# Designing an antibody Fv against a CCDC93 N-terminal domain-containing protein

Target, from Protostomia: DVKEDEDQNLKLQETIELLVASGFFRARIKGLSPFDKVVGGMVWCISVCSYDINVDLFFQENSTIGQKIALTEKIVNVLNLMKCPHRVDPHQIQGLDFIHIFPVVQWLVKKAIESRKDYEDENRSHALMHFNR

Starting Fv, with heavy (H:) and light (L:) chains each numbered sequentially: VH: DVQLQESGPSLVKPSQTLSLTCSVTGDSITRGAWSWIRKFPGNRLEYMGYVYSSENLSYNPSLKSRISITRDTSKNQYYLDLNSVTTEDTATYYCANSSLGYWGQGTLVTVSA VL: DIVLTQSPATLSVTPGNSVSLSCRASQSVDYLLHWYQQKSHESPRLLIKFVSQRVSGIPSRFSGSGSGTDFTLSINSVETEDFGMYFCQQLHGDNITFGGGTKLEIK

Folding the sequences together gives this model.
Amino acid sequence: DVKEDEDQNLKLQETIELLVASGFFRARIKGLSPFDKVVGGMVWCISVCSYDINVDLFFQENSTIGQKIALTEKIVNVLNLMKCPHRVDPHQIQGLDFIHIFPVVQWLVKKAIESRKDYEDENRSHALMHFNR
Amino acid sequence: DVQLQESGPSLVKPSQTLSLTCSVTGDSITRGAWSWIRKFPGNRLEYMGYVYSSENLSYNPSLKSRISITRDTSKNQYYLDLNSVTTEDTATYYCANSSLGYWGQGTLVTVSA
Amino acid sequence: DIVLTQSPATLSVTPGNSVSLSCRASQSVDYLLHWYQQKSHESPRLLIKFVSQRVSGIPSRFSGSGSGTDFTLSINSVETEDFGMYFCQQLHGDNITFGGGTKLEIK
């Protein structure tokens, strides 16, 4: 049990590091729950990806049981729409099952970083054109 | 495949604590969140709450003062304790994962003097 | 809490015919509504997520529609294995709630 808790905490820290890399700096807030760090970060990464999604993802810290279940169910639906290659069920997100959720977070962070680089390159190119006039 | 099995007493006296066990096979209870649901006479269903780590759990606010959901990862079991029961707590109790995709068979608990 | 009212309470049907089961919410639940089936002496079974998304393994004769406050579960060409209770569930409000159920029985 002590070794299992250490493995879970290591995976949580690895997940936090990935989310911070994507731009989700709230993942380092000391008083924020693990659920709020991980799930808030997943919603953040989805929002950054500029995917046209007809599903409203509203994240709220310290949410109720129904809000947590509804949000995680919507996240799984969105992941399917984004064609995420990693299968995950809502209860695995609700329970922070890192065996199943860590590959999803890795994939989301990669997509989010790619989307931010594309946006930054586009804006920089446009700004340079504008100023060179 | 994942299977859940409820166990515990079928009769509890008013004012006592209702205590049930869910035994999980085919998956570790450390992987995911696990819940209790009950079905009253007359077919009304109520989501009672879930647990996912030793210190992280969510309860239906209407039960918050009376309910405790705990787990024992070494036995791959999780538990329901419902304090101060009345005849209105007579129901079939189900364990399930938190998203209700996998359910146990259910166990009828009658609260009667 | 959001109240889900299912109607009719009991629906009698001859196998082969089609039926529609109604679920009405006391306030909007957007698309956050699921449907469950419970056969006699069995546990509930998730049929449809988010109004219309069939769970893997659920026959195509089951479909769902609606939005906001009015939702319908349709069963085209009812089979004898379909008889039992059907419940709707909302996930929009602060608490998860279920409808009172519709019993589908043989006519």

All structures and binding outcomes here are predictions, with no measurements behind them.

## 1. H:T30E and H:S98G

What do H:T30E in CDR-H1 and H:S98G in CDR-H3 do together?

Computed binding goes down, so the starting design remains the baseline. H:T30 and H:S98 hydrogen-bond to target E4 and Q94, respectively. The mutant cannot be placed reliably, but glutamate may repel E4, and glycine has no hydroxyl to offer Q94.

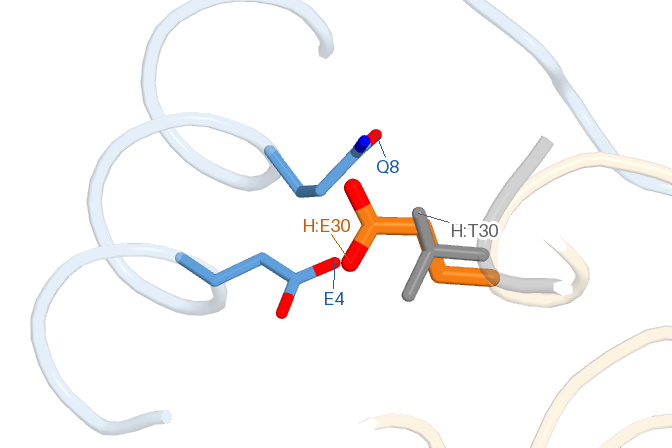
H:T30E laid onto the earlier pose near target E4 and Q8, with the old side chain gray, the new one orange and the target blue. Each close-up shows one of several predicted models, with close polar atoms joined by dashes; the description keeps to bonds found in a majority of the models.

## 2. H:T30S and L:H92M

How does H:T30S fare alongside L:H92M in CDR-L3?

Predicted binding is improved, and this becomes the baseline. Serine keeps the hydrogen bond to target E4 without threonine's packing. L:M92 grazes target T64 and Q67, where histidine had no lasting contact, and L:I96 gains packing on target I65. Either mutation could be responsible.

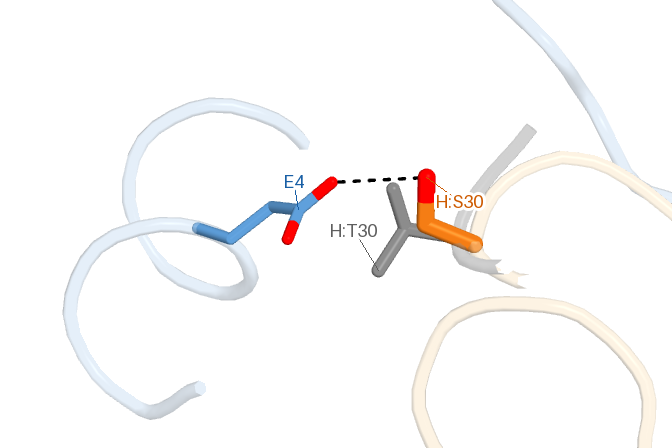
H:T30S beside target E4.

## 3. H:R31K, L:F50V and L:G93R

What follows from H:R31K in CDR-H1, L:F50V in CDR-L2 and L:G93R in CDR-L3?

A large predicted loss rules them out. In the baseline, H:R31 forms a salt bridge with target D97, L:F50 rests on target A70 and E73, and L:G93 brushes target T64. No dependable pose emerges; altered charge geometry, lost aromatic surface or crowding could each contribute.

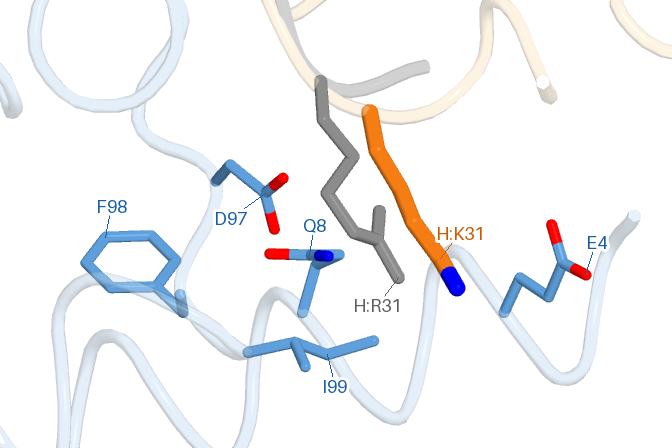
H:R31K with target E4, D97 and I99.

## 4. H:N56Y, H:L57I and L:L91I

What about H:N56Y and H:L57I in CDR-H2, with L:L91I in CDR-L3?

Computed binding goes down sharply, and the baseline stays. Neither original heavy-chain residue steadily touches the target, whereas L:L91 lies against target G66 and I69. Isoleucine branches nearer the backbone and may spoil that fit, although the mutant's placement is uncertain.

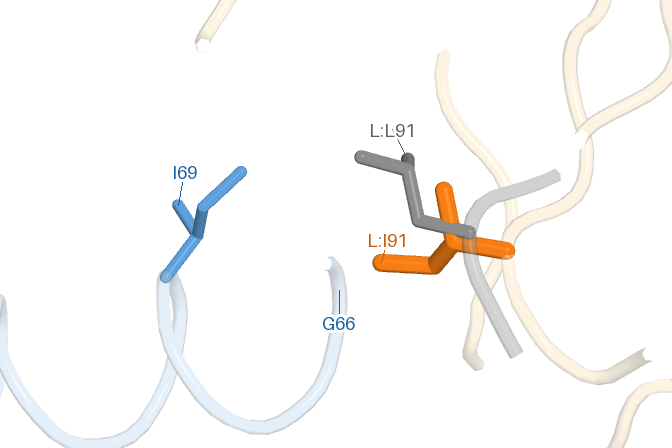
L:L91I laid onto the earlier pose near target G66 and I69.

## 5. H:S53L and H:S99Q

What happens when two serines grow, through H:S53L in CDR-H2 and H:S99Q in CDR-H3?

Predicted binding is essentially unchanged, and neither is kept. Leucine trades a hydrogen bond to the target's G95 backbone for packing on Q8. Glutamine settles against target Q94, replacing faint contacts with I69, E73 and Q94. Gains and losses may cancel.

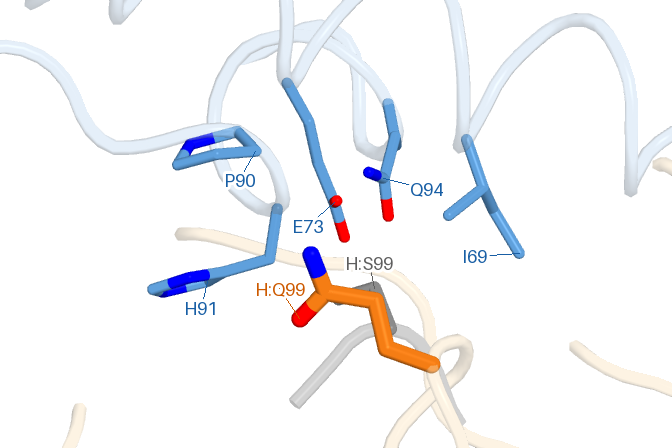
H:S99Q among target I69, E73, H91 and Q94.

## 6. L:Q53T

What does L:Q53T in CDR-L2 do alone?

It is predicted to be harmless, and the baseline stays. Neither side chain holds a contact with the target, which probably explains the tolerance.

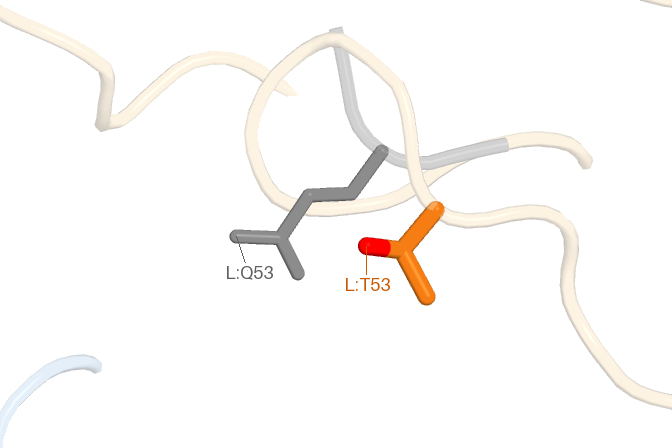
L:Q53T, with no target residue near enough to draw.

## 7. H:N97D, H:L100G and L:L91G

How do H:N97D and H:L100G in CDR-H3 combine with L:L91G?

They are strongly disfavored by the calculation and discarded. Beforehand, H:N97 only skims target H91, and H:L100 has no steady target partner. Glycine removes the L:L91 side chain that covers target G66 and I69, and two new glycines may loosen the loops. Without a reliable pose, both explanations are tentative.

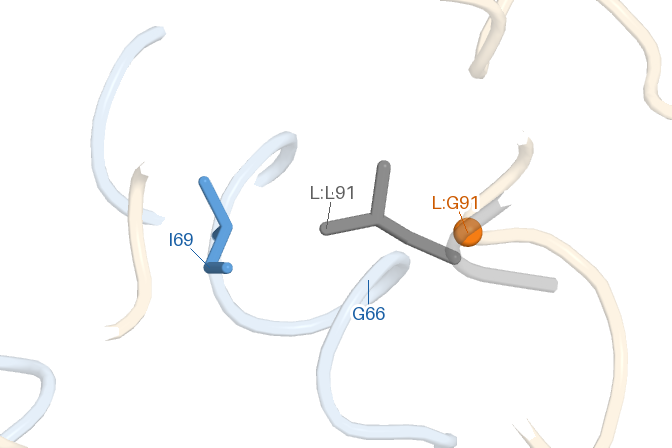
L:L91G near target G66 and I69.

## 8. H:S30T and L:S52N

What if H:S30T restores threonine while L:S52N alters CDR-L2?

Predicted binding is reduced, so both serines stay. Threonine leans on target E4 without serine's hydrogen bond, and H:D27 loses its bond to target H91. The light-chain position makes no steady contact either way, suggesting, without proving, that threonine is the cause.

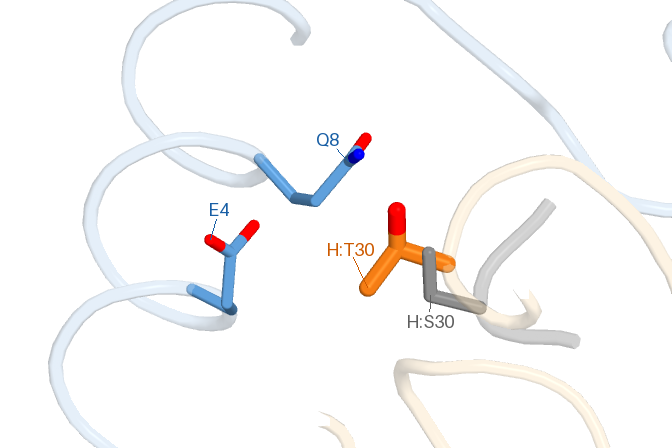
H:S30T beside target E4 and Q8.

## 9. H:Y52Q

What comes of replacing a CDR-H2 ring with an amide through H:Y52Q?

A large predicted gain makes this the baseline. Tyrosine simply rests on target G95; glutamine hydrogen-bonds to its backbone and packs against both G95 and L96. A slim, flexible hydrogen-bonding group seems to suit this exposed backbone. Elsewhere, H:S30, H:Y47 and H:E55 gain contacts with target Q8, I65 and P34, respectively.

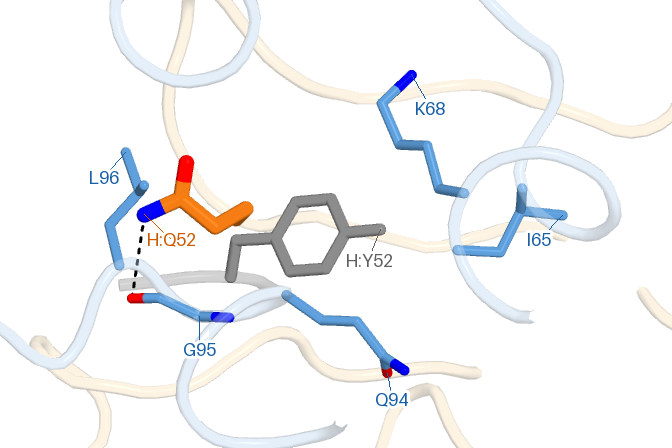
H:Y52Q with target Q94, G95 and L96.

## 10. H:G32N

What does adding a side chain to CDR-H1 with H:G32N do?

It is predicted to be harmful and is dropped. Glycine only grazes target G95, while asparagine packs against and hydrogen-bonds to target H91. However, the H:S30 backbone loses its bond to target Q8, so accommodating asparagine may cost more than it returns.

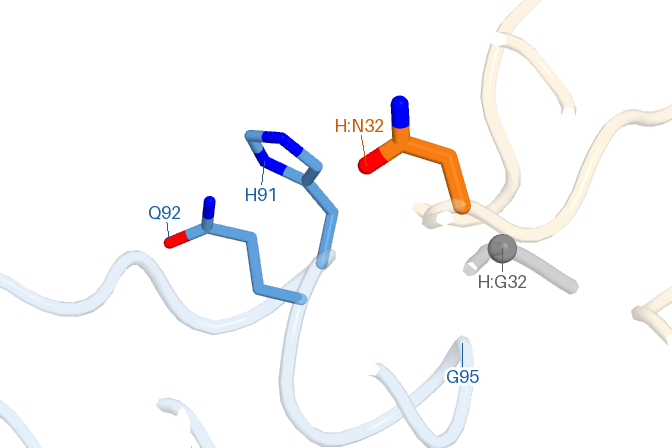
H:G32N near target H91, Q92 and G95.

## 11. H:S98M

How does the baseline respond to H:S98M in CDR-H3?

Computed binding goes down steeply, and serine stays. The hydrogen bond from H:S98 to target Q94 disappears, and methionine finds no steady partner. The pose shifts, adding contacts with target H91 and Q94 but losing others with Q8, I65 and I99. The longer side chain apparently fits poorly in this context.

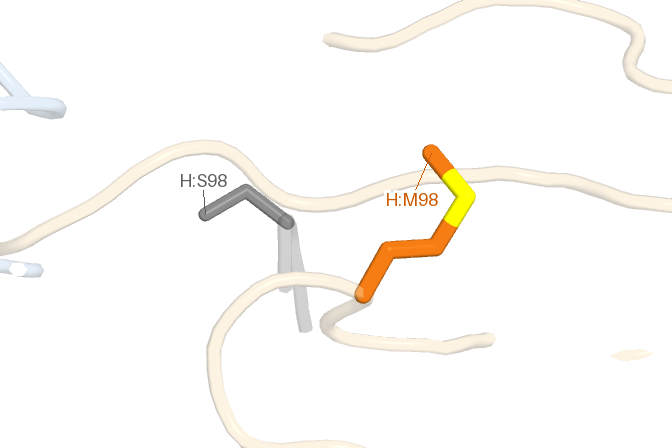
H:S98M, with the old binder laid onto the new pose and no target residue near enough to draw.

## 12. H:Q52W and L:Y31I

What results from H:Q52W together with L:Y31I in CDR-L1?

Predicted binding is greatly reduced, and neither is kept. Tryptophan lies against target K68 and Q94, giving up glutamine's bond to G95 and its packing on G95 and L96. The light-chain position has no steady contact before or after, so the bulky ring is the likelier cause.

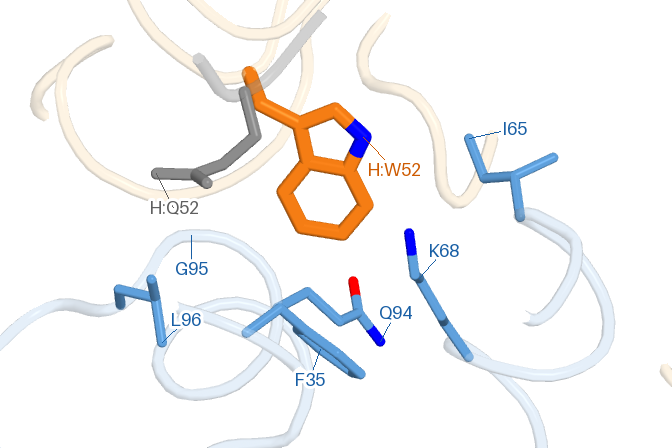
H:Q52W among target K68, Q94, G95 and L96.

## 13. H:S98M, H:G101D and L:Q53T

What if H:S98M comes with H:G101D, also in CDR-H3, and L:Q53T?

Computed binding goes up, and all three enter the baseline. Methionine replaces serine's hydrogen bond with packing on target I65, K68, I69 and Q94. H:S99 now bonds to Q94, and H:Y102 meets target H91.

Neither companion position steadily touches the target, yet methionine alone was disfavored. One inference is that aspartate, being less flexible than glycine, reshapes the loop so that methionine fits.

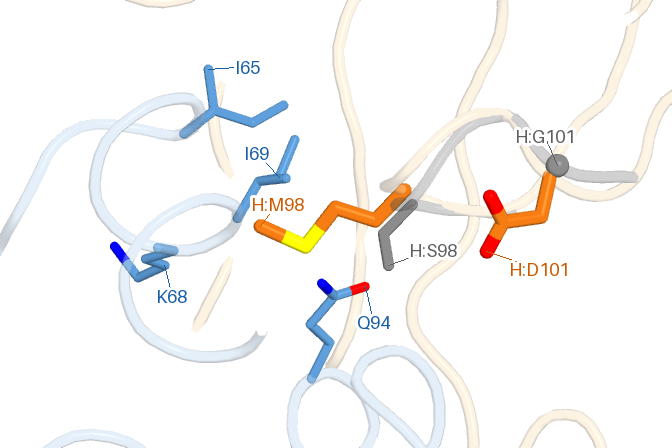
H:S98M and H:G101D with target I65, K68, I69 and Q94.

## 14. H:G32N, L:V51T and L:V55I

How does H:G32N fare with L:V51T and L:V55I in CDR-L2?

The result is a predicted loss, and the baseline stands. Asparagine, like glycine, only brushes target H91 and G95, and neither light-chain position engages the target. The cost may be indirect: H:S99 exchanges its bond to target Q94 for packing on I69, and H:Y102 leaves target H91.

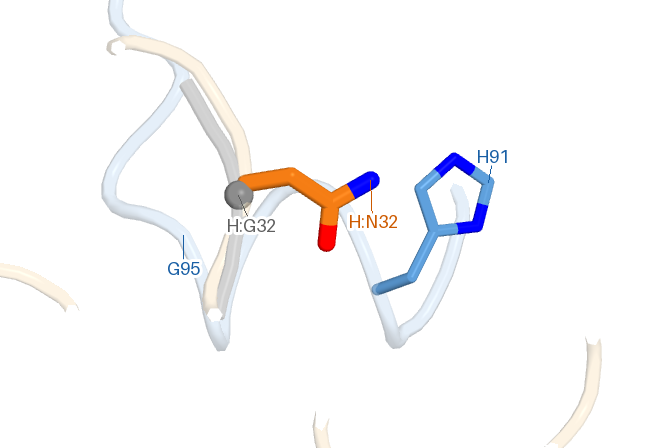
H:G32N beside target H91 and G95.

## 15. L:L32I

What does moving a methyl branch in CDR-L1, through L:L32I, do?

It is disfavored by the calculation, so leucine stays. Leucine skims target A70 and isoleucine skims A70 and K74, which explains little. Packing is lost elsewhere, between H:R31, H:M98 and H:Y102 and target I99, I65 and H91, respectively, suggesting an effect that spreads across the interface.

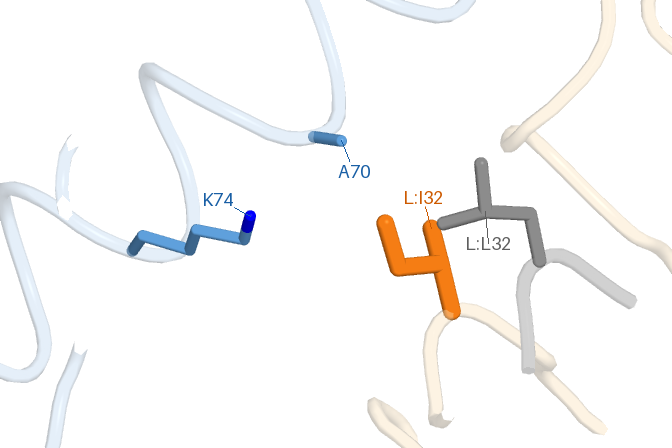
L:L32I near target A70 and K74.

## 16. H:Y50F, H:M98W and L:I96F

What follows from H:Y50F in CDR-H2, H:M98W in CDR-H3 and L:I96F in CDR-L3?

The set is predicted to be very harmful and is discarded. All three positions still touch target I65, but tryptophan lacks methionine's packing on K68 and I69. H:Y47 loses I65, and H:D72 approaches the like-charged target D1. Larger rings may overcrowd the patch around I65.

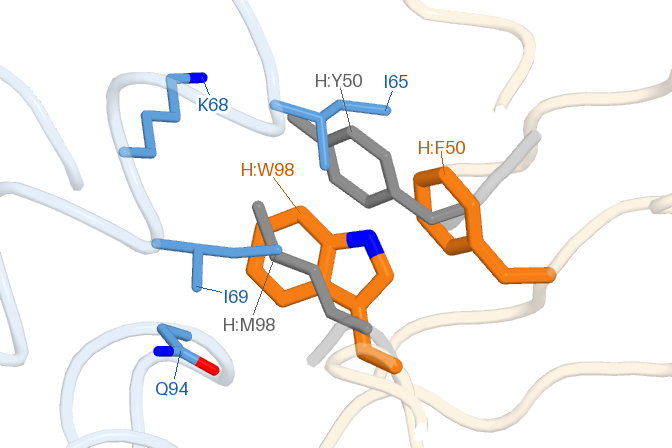
H:M98W and H:Y50F with target I65, K68, I69 and Q94.

## 17. H:G32N, H:S58Y and L:V51T

What happens when H:G32N and L:V51T accompany H:S58Y in CDR-H2?

Predicted binding is improved, and all three are kept. Tyrosine reaches target I65, where serine had no steady contact, and asparagine packs against target H91; L:T51 remains unengaged. H:R31 leaves target E4, D97 and I99 for Q92, while H:Q52 bonds to the target's Q94 backbone.

The other two mutations were disfavored in mutant 14, so tyrosine's hydrophobic contact is the likeliest benefit, although that mutant also carried L:V55I.

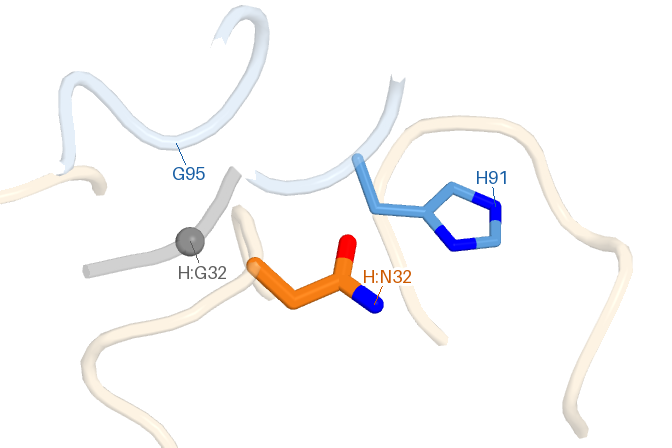
H:G32N with target H91 and G95.

## The resulting design

Mutant 17 is the best overall, with a confidently modelled interface and a large predicted gain over the start. It carries H:T30S, H:G32N, H:Y52Q, H:S58Y, H:S98M, H:G101D, L:V51T, L:Q53T and L:H92M.

Its sequence: VH: DVQLQESGPSLVKPSQTLSLTCSVTGDSISRNAWSWIRKFPGNRLEYMGYVQSSENLYYNPSLKSRISITRDTSKNQYYLDLNSVTTEDTATYYCANMSLDYWGQGTLVTVSA VL: DIVLTQSPATLSVTPGNSVSLSCRASQSVDYLLHWYQQKSHESPRLLIKFTSTRVSGIPSRFSGSGSGTDFTLSINSVETEDFGMYFCQQLMGDNITFGGGTKLEIK

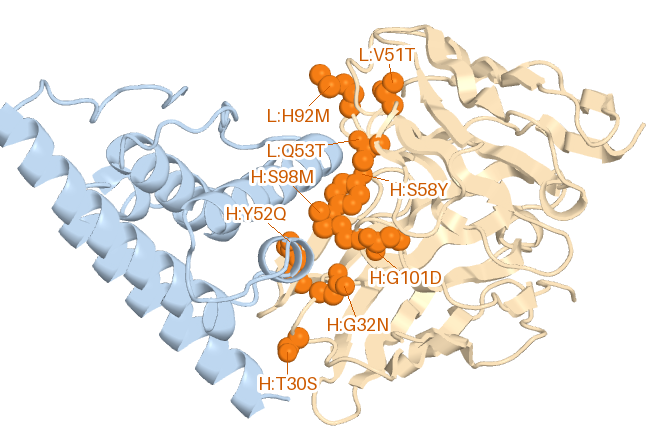
The final complex, with the target pale blue, the binder pale orange and side chains that differ from the start as orange spheres.

## What this target wants

The predictions favor hydrophobic cover for the target helix spanning I65 to A70. H:Y50, H:Y58, H:M98 and L:I96 surround I65, L:L32 and L:L91 meet G66, and L:F50 covers I69 and A70.

Along target Q94 to L96, they favor slim polar side chains that bond to backbone, with H:Q52 giving the clearest single gain. Target H91 is held by H:N32, H:S99, H:D101 and H:Y102, while the positive H:R71 and L:K49 pair with target D5 and E73.

The calculation disfavors tyrosine in place of H:Q52 and isoleucine in place of L:L32. It also disfavors combinations that replace L:L91, shrink L:F50 or put tryptophan at heavy positions 52 or 98. H:M98 and H:N32 are each disfavored alone, so the predictions support them only with suitable accompanying mutations.